Designing a minibinder for a Bacillus thioredoxin family protein

How does a small helical protein cover a nonpolar patch that is ringed by charges of both signs? That is the problem posed by this site on a thioredoxin family protein from Bacillus, where helices display valine, leucine and tyrosine beside lysine, glutamate and aspartate. Every structure and binding effect described here is inferred by computation, not observed in an experiment.

The target sequence: MVVEEWQEIRTGDIMKHKELALFLFTPICGTCKLAEKMLTVIQELLPDFPIKKVNLNYTPELASEWEIQSVPCLLLFKHGVLIKKIFAFQSVDYLYKEIKYLCSTEE

The starting binder, 79 residues long: NSRAFYRSLSPEERRRFLRAMVRVFVEDANEEAREHGIPRDPEYYRRALDQSMRDLSEYIPDVDEREVAELFERFFLAQ

Folding the sequences together gives this model.
Amino acid sequence: MVVEEWQEIRTGDIMKHKELALFLFTPICGTCKLAEKMLTVIQELLPDFPIKKVNLNYTPELASEWEIQSVPCLLLFKHGVLIKKIFAFQSVDYLYKEIKYLCSTEE
Amino acid sequence: NSRAFYRSLSPEERRRFLRAMVRVFVEDANEEAREHGIPRDPEYYRRALDQSMRDLSEYIPDVDEREVAELFERFFLAQ
């Protein structure tokens, strides 16, 4: 499976999803390829969980709005609310556990 | 830990995990070969397969080497 790229983010795109992961990258980012490969493994494990990627060069306003200090970055949203920013991807099992925790906290 | 993670997966998720990991290993090997001008010869792929087996053993201590090699070769031929 391939992580879908959003070229632009509109008001409500994030709100459409109960839970959502946004992967933020730039083309010159040396470590972003590895981060994306980890996310493709996660997408295979969780085919119904929405993971999207966004090139910050096309949406630079997101960096200041969400205080993105570096890429790669994974933003975890629940009901349109930013719950967590992950800059150190660590491992596939770390990312899987973070996403499962996000999905389990709604009560 | 990695073994606990793998054991927590359903049988279907375990199969998906193995295939996804091997696909990534092949992509990494091909990218490394391209970036450094390394011939993709049998010796290179043997080293890459061996590294893949070591990485997978953290999750699956009894991983079937024949199954991994078959997937590795399949993805290699597809790329």

At the outset, binder Phe5 in helix 1 and Leu9 in the following loop lie against target Tyr96, while the binder's helix 2 runs along target Leu45, Glu44, Val41 and Lys37. Each trial changes the incumbent, meaning the best binder so far, and is judged against it.

1. Is phenylalanine in place of Arg16, with glutamate in place of Met21, harmful or helpful to the complex? Very harmful, the prediction says. In the incumbent, these helix 2 residues both meet the target, Arg16 at Glu44 and Pro47, and Met21 at Val41. The variant cannot be placed reliably. Removing a positive charge beside a glutamate and adding a negative one beside a valine could each be costly.

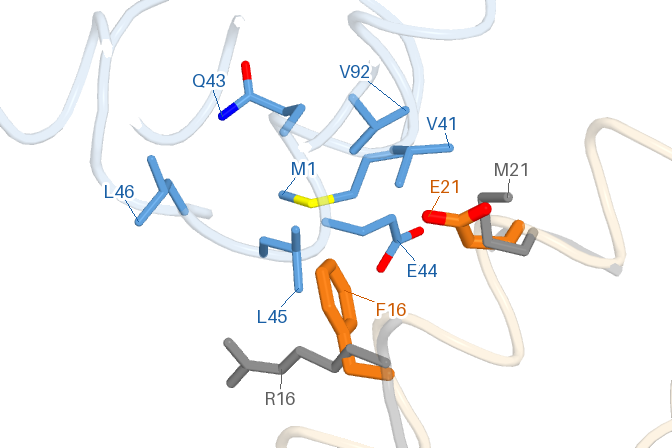
Phenylalanine in place of Arg16 and glutamate in place of Met21, overlaid on the earlier pose near target Val41 and Glu44, with old side chains gray, new ones orange and target residues blue. The close-ups each come from a single predicted structure, whose polar contacts are dashed; a bond that most other predictions lack is treated as absent in the text.

2. Would leucine in place of Ala20 help or hurt the interaction? It is predicted to hurt badly. The alanine's methyl group, on helix 2, sits against target Val41 and Glu44, and with leucine no dependable binding arrangement emerges. The helices probably approach too closely here to admit a larger side chain.

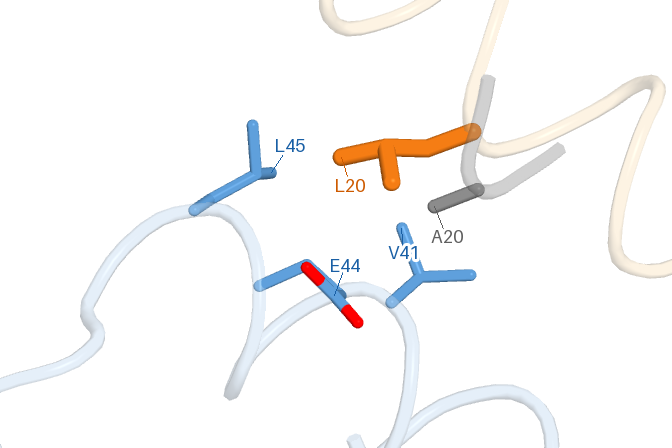
Leucine in place of Ala20, beside target Val41, Glu44 and Leu45.

3. What does tyrosine in place of Glu13, with leucine in place of Tyr59, do to affinity? It lowers the predicted affinity sharply. Glu13 in helix 2 only grazes target Leu45 and Tyr96, as Tyr59 in helix 3 grazes target Asp93, yet the variant's position becomes uncertain. Such light contacts do not explain so large a loss.

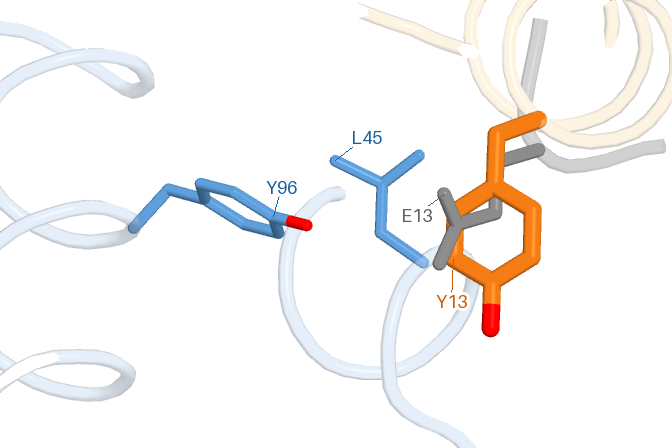
Tyrosine in place of Glu13, near target Leu45 and Tyr96.

4. For binding, is leucine in place of Met21 an upgrade or a downgrade? A predicted upgrade, and the variant becomes the incumbent. Methionine rests on target Val41, whereas leucine makes no lasting contact with the target. Elsewhere, binder Phe5 gains target Leu45, and binder Val24 loses target Lys37. The benefit may be indirect, with the less flexible leucine settling the binder's own helices.

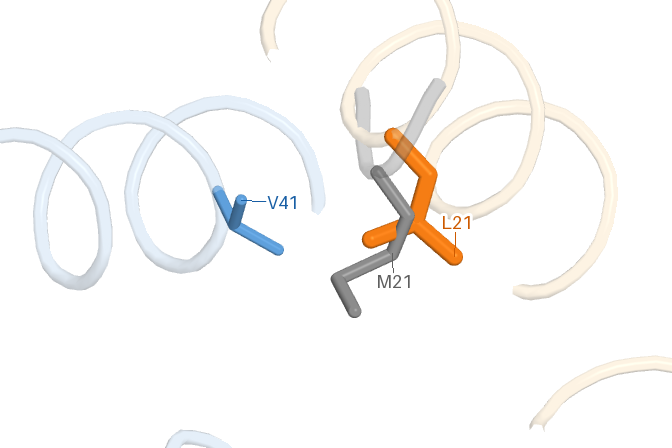
Leucine in place of Met21, with target Val41.

5. Would leucine in place of Arg23, with tryptophan in place of Glu31, hurt how the binder sticks? Yes, it is predicted to hurt. On helix 2, Arg23 forms a salt bridge to target Glu44, and Glu31 to target Lys37. Their replacements lean on target Met1 and Lys33 instead. Binder Val24 and Asp28 gain packing, while Leu9 loses target Tyr96. The new packing apparently fails to repay what is lost, though the changes cannot be judged separately.

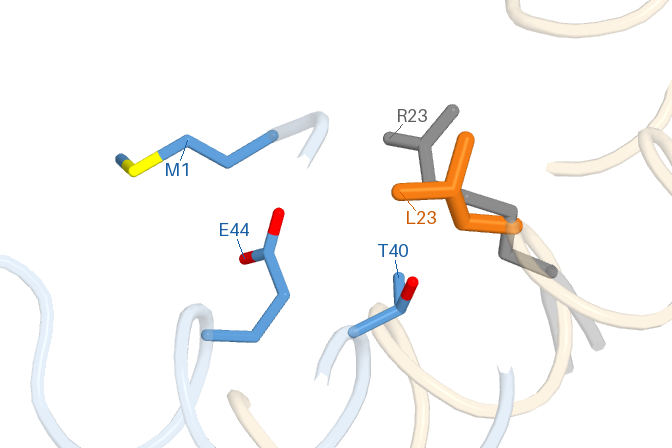
Leucine in place of Arg23, near target Met1, Thr40 and Glu44.

6. Would the variant with tyrosine in place of Phe17 bind better or worse than the incumbent? Far better, as modelled, so Tyr17 is carried forward with Leu21. Either ring reaches from helix 2 to cover target Val41 and Leu45, so the contacts do not account for the gain. One possibility is that the hydroxyl suits a partly wet edge of the patch while the ring preserves the nonpolar fit.

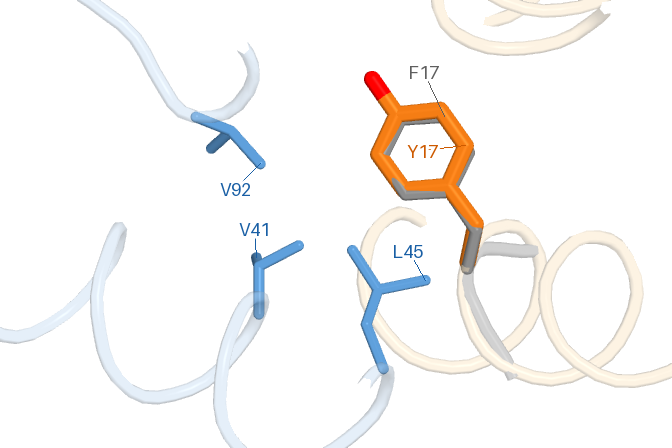
Tyrosine in place of Phe17, with target Val41, Leu45 and Val92.

7. Is methionine in place of both Phe5 and Arg23 harmful or helpful to the complex? It is computed to be very harmful. Phe5 spans target Leu45, Val92, Asp93 and Tyr96, and Met5 misses Val92. Arg23, only loosely engaged in this incumbent, gives way to a methionine lying on target Met1. Binder Leu9 gains target Leu45 and Arg16 hydrogen-bonds to the backbone of target Glu44, but binder Glu13 loses its hydrogen bond to target Tyr96. The missing ring is a plausible cause, although this trial does not isolate it.

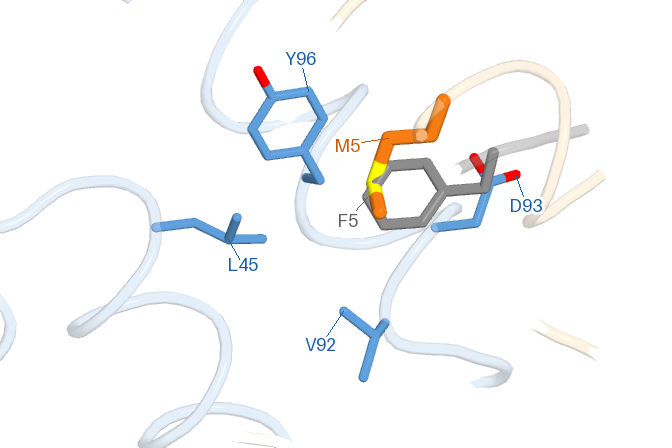
Methionine in place of Phe5, among target Leu45, Val92, Asp93 and Tyr96.

8. Would alanine in place of both Val26 and Asp50 help or hurt the interaction? Neither, really, in the prediction, and the incumbent stays. Val26 in helix 2 and Asp50 in helix 3 have no persistent contact with the target, and nor do the alanines. That is presumably why trimming them matters so little.

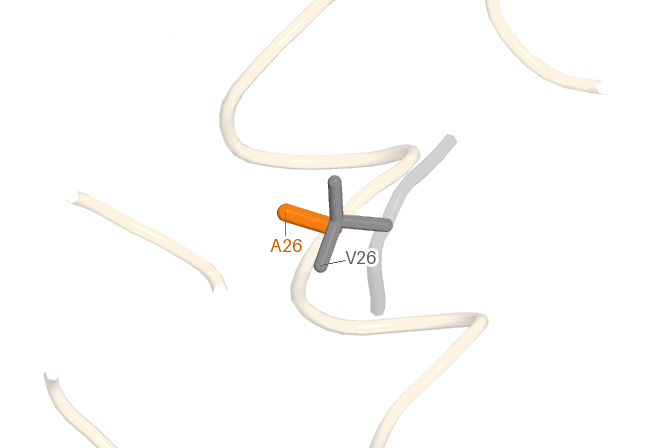
Alanine in place of Val26, with no target residue near enough to draw.

9. What does lysine in place of Tyr17, with methionine in place of Arg23, do to affinity? It greatly reduces the expected affinity. Tyr17 covers target Val41 and Leu45, while Arg23 merely brushes target Met1, Thr40 and Glu44. The variant finds no convincing position on the site. Putting a charge where a ring covers nonpolar side chains seems the likelier trouble, though both changes arrive together.

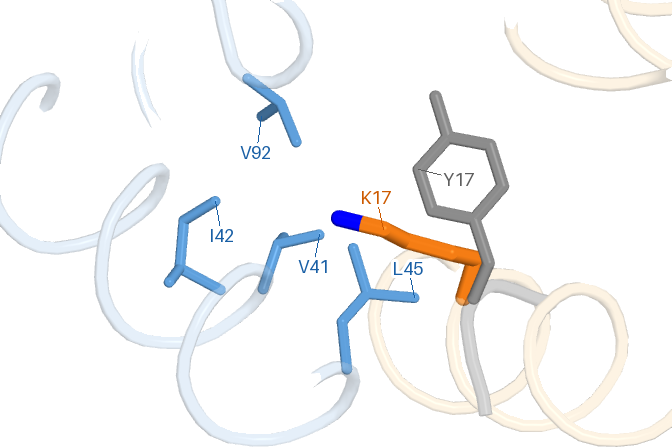
Lysine in place of Tyr17, overlaid on the earlier pose near target Val41, Leu45 and Val92.

10. For binding, is tyrosine in place of Glu13, with glutamine in place of Asp28, an upgrade or a downgrade? A steep predicted downgrade. Toward opposite ends of helix 2, Glu13 hydrogen-bonds to target Tyr96 and Asp28 pairs with target Lys37. Without these carboxylates, the complex is poorly defined. Glutamine cannot form a salt bridge, and Tyr13 also features in the loss in trial 3, so either change may contribute.

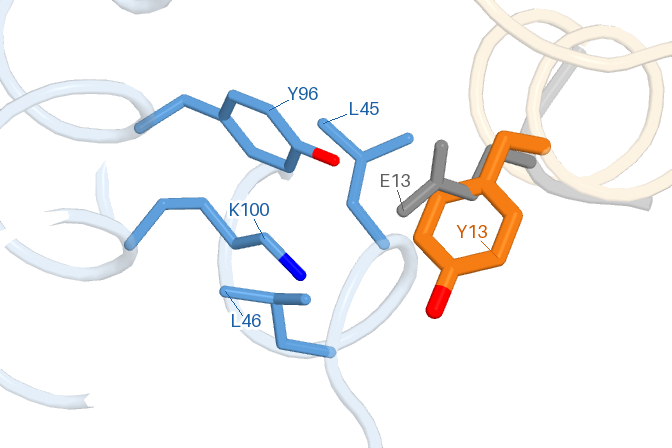
Tyrosine in place of Glu13, with target Leu45, Tyr96 and Lys100.

11. Would phenylalanine in place of Glu31 hurt how the binder sticks? Yes, weaker binding is expected. In the incumbent, Glu31 makes salt bridges with target Lys33 and Lys37, whereas the phenyl ring finds no stable partner on the target. This positively charged edge appears to favor an acid over a large nonpolar group, which agrees with trial 5.

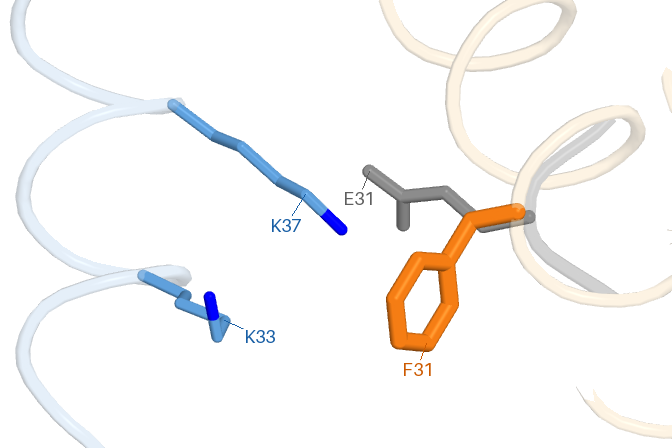
Phenylalanine in place of Glu31, near target Lys33 and Lys37.

12. Would the variant with lysine in place of Ala20 bind better or worse than the incumbent? Much worse, by prediction. Ala20 tucks against target Val41 and Glu44, and although lysine could in principle pair with that glutamate, the variant has no trustworthy placement. Since nonpolar leucine and charged lysine fare alike, size is probably the obstacle.

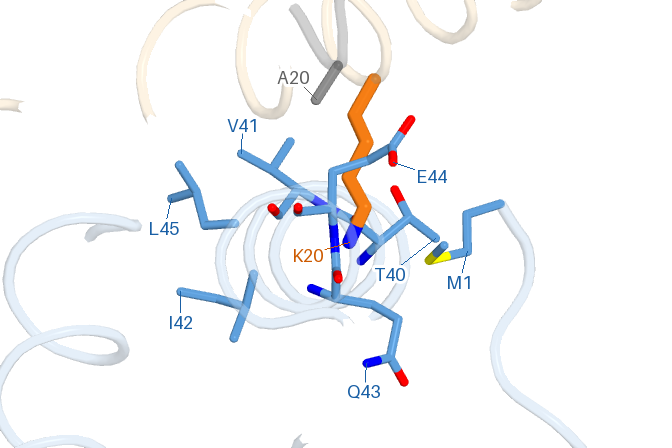
Lysine in place of Ala20, overlaid on the earlier pose near target Thr40, Val41, Glu44 and Leu45.

13. Is phenylalanine in place of Leu9, with histidine in place of Arg19, harmful or helpful to the complex? Strongly harmful, as computed. In the loop, Phe9 keeps the leucine's contact with target Tyr96 and adds target Leu45. On helix 2, Arg19 has a salt bridge to target Glu44 that the shorter, mostly neutral histidine does not keep. The lost bridge may outweigh the added packing, or the larger ring may crowd the interface.

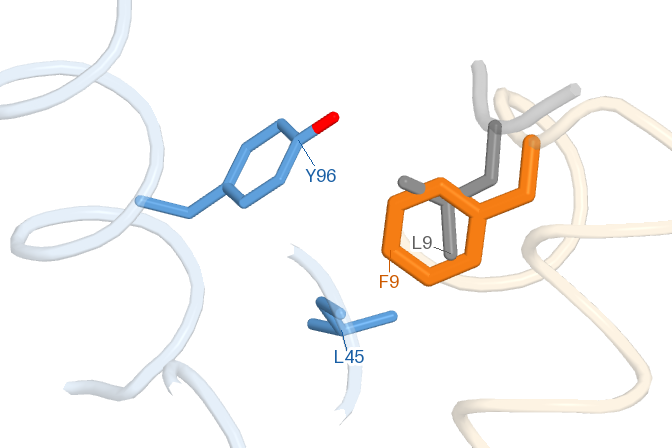
Phenylalanine in place of Leu9, beside target Leu45 and Tyr96.

14. Would glycine in place of Ala20, with arginine in place of Asp55, help or hurt the interaction? It is predicted to help, and both changes join the incumbent. Glycine only skims target Val41 and Glu44, where alanine presses on them, but binder Arg19 now lies along target Glu44, and Arg23 and Val24 meet target Thr40. Losing the methyl may let helix 2 settle closer, consistent with trials 2 and 12. Position 55 in helix 3 makes no sustained target contact with either residue, but its reversed charge could still share the credit.

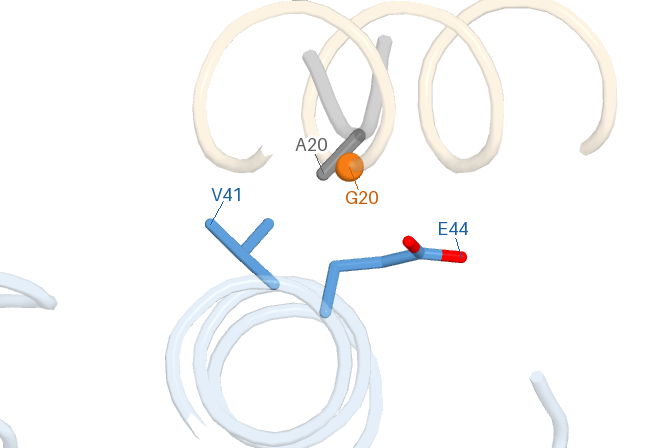
Glycine in place of Ala20, with target Val41 and Glu44.

15. What does arginine in place of Phe5, with alanine in place of Arg16, do to affinity? The computed affinity falls a long way. Phe5 covers target Leu45, Val92, Asp93 and Tyr96, and Arg16 stretches across target Glu44, Leu45 and Pro47. The variant shows no clear way of binding. It brings a charge to a largely nonpolar patch and removes a long packing side chain, and either could be responsible.

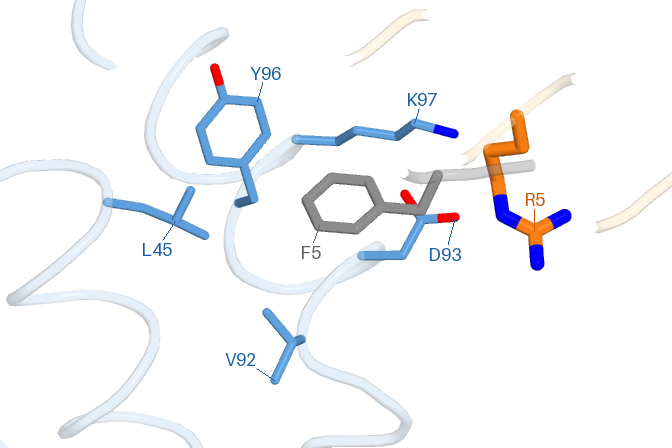
Arginine in place of Phe5, overlaid on the earlier pose near target Leu45, Val92, Asp93 and Tyr96.

16. For binding, is lysine in place of Leu21 an upgrade or a downgrade? A large downgrade, the prediction says. Leucine hardly reaches target Val41, while lysine lies against it, and binder Glu31 gains a salt bridge to target Lys33. These added contacts do not explain the loss. A likely cost is stripping water from a charged amine in nonpolar surroundings.

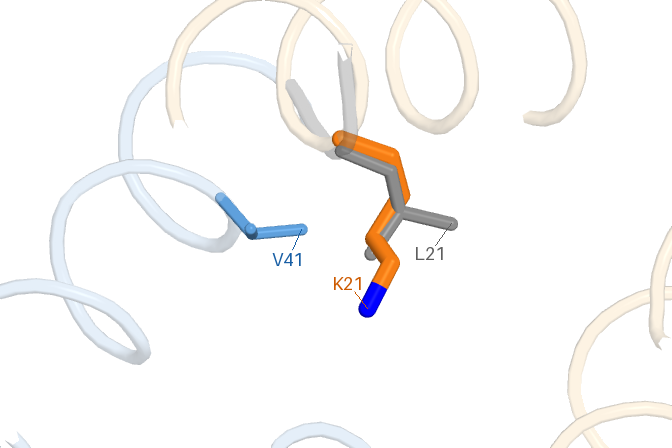
Lysine in place of Leu21, beside target Val41.

17. Would tyrosine in place of Leu21 hurt how the binder sticks? Yes, it is predicted to hurt a great deal. Both residues make only glancing contact with target Val41, but with tyrosine, binder Glu31 loses its salt bridge to target Lys37. The bulky ring may disturb the seating of helix 2. Taken together, the variants at position 21 suggest a need for a moderately sized aliphatic side chain.

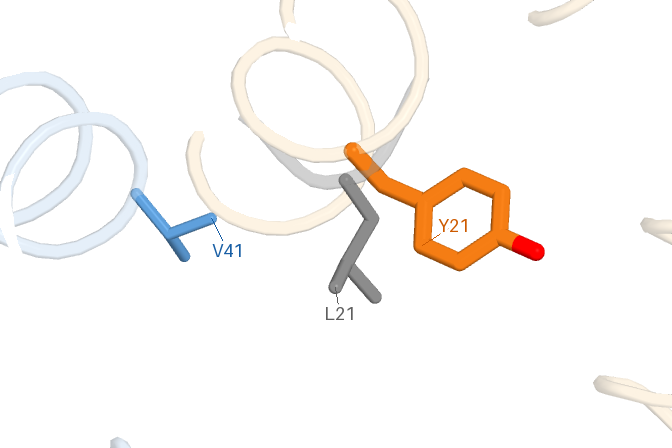
Tyrosine in place of Leu21, beside target Val41.

18. Would the variant with methionine in place of Arg23 bind better or worse than the incumbent? About the same, as modelled, so arginine stays. Arg23 rests on target Thr40 and bridges to target Glu44. Methionine lies against Glu44 instead, and binder Leu9 gains target Leu45. This bridge seems replaceable, which points to the changes at positions 5 and 17 as the main costs in trials 7 and 9, although those start from an earlier incumbent.

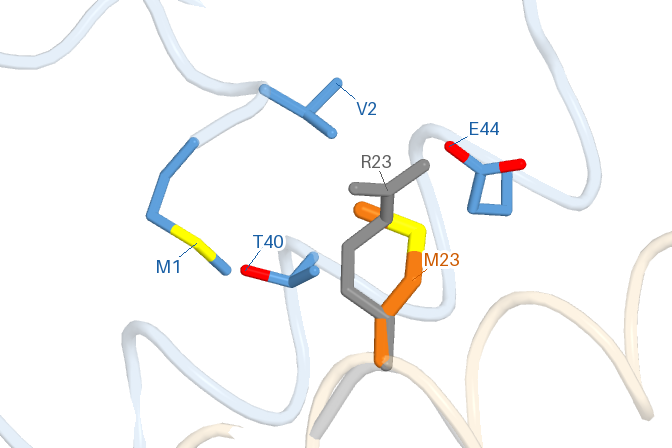
Methionine in place of Arg23, near target Met1, Thr40 and Glu44.

19. Is glutamate in place of Phe5 harmful or helpful to the complex? It is expected to be severely harmful. Once the ring is gone from target Leu45, Val92, Asp93 and Tyr96, the binder can no longer be positioned with any certainty. A carboxylate is probably a poor cover for this patch and may be repelled by target Asp93. Every replacement tried for Phe5 accompanies a large predicted loss, and here the change acts alone.

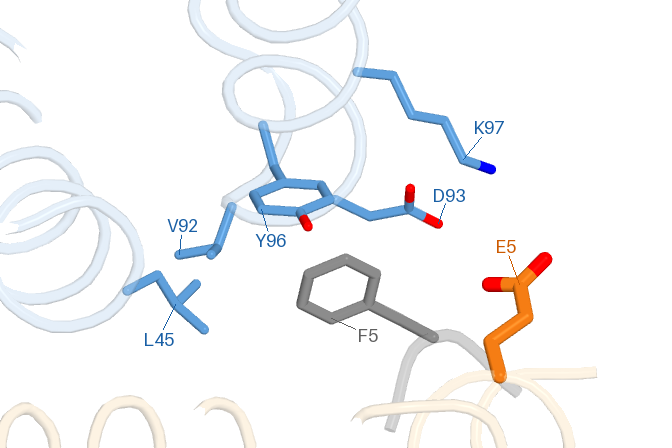
Glutamate in place of Phe5, overlaid on the earlier pose near target Leu45, Val92, Asp93 and Tyr96.

The best design overall comes from trial 14. It carries tyrosine in place of Phe17, glycine in place of Ala20, leucine in place of Met21 and arginine in place of Asp55. It is predicted to bind far better than the starting binder, and its interface is modelled with confidence.

Its sequence: NSRAFYRSLSPEERRRYLRGLVRVFVEDANEEAREHGIPRDPEYYRRALDQSMRRLSEYIPDVDEREVAELFERFFLAQ

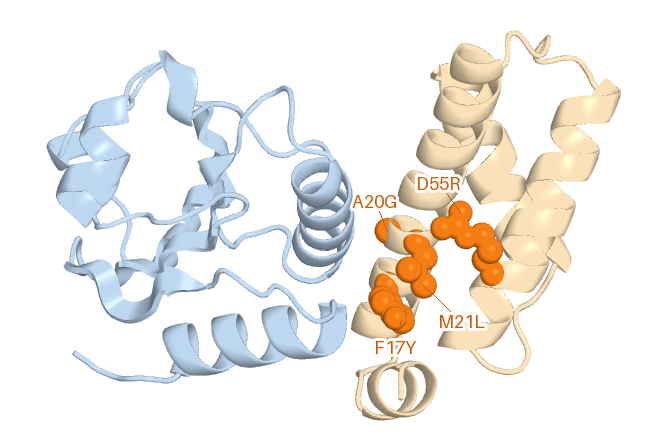
The whole final complex, with the target pale blue, the binder pale orange and the side chains that differ from the start as orange spheres.

What, then, does this target want from a binder? The predictions favor aromatic rings over its nonpolar patch: phenylalanine at binder position 5, against target Leu45, Val92, Asp93 and Tyr96, and tyrosine at 17, against target Val41 and Leu45. They favor a very small residue at 20, where the best design has glycine, and leucine at 21, despite its scant contact with the target.

Around that center, the favored design matches charge with charge. Binder Asp28 and Glu31 pair with target Lys37, and binder Arg19 and Arg23 with target Glu44, though methionine serves about as well at 23. Binder Leu9 and Glu13 hold target Tyr96, Arg16 lies across target Glu44, Leu45 and Pro47, and Val24 meets target Lys37 and Thr40. Among these outer residues, only Glu31 has its value supported by a change made alone.

The predictions argue against bulk at position 20, a charge or a large ring at 21, and an aromatic ring in place of the acid at 31. They also disfavor giving up the ring at 5 and, less certainly, at 17. An added contact is a poor guide by itself, since several variants gain contacts and are still predicted to bind worse.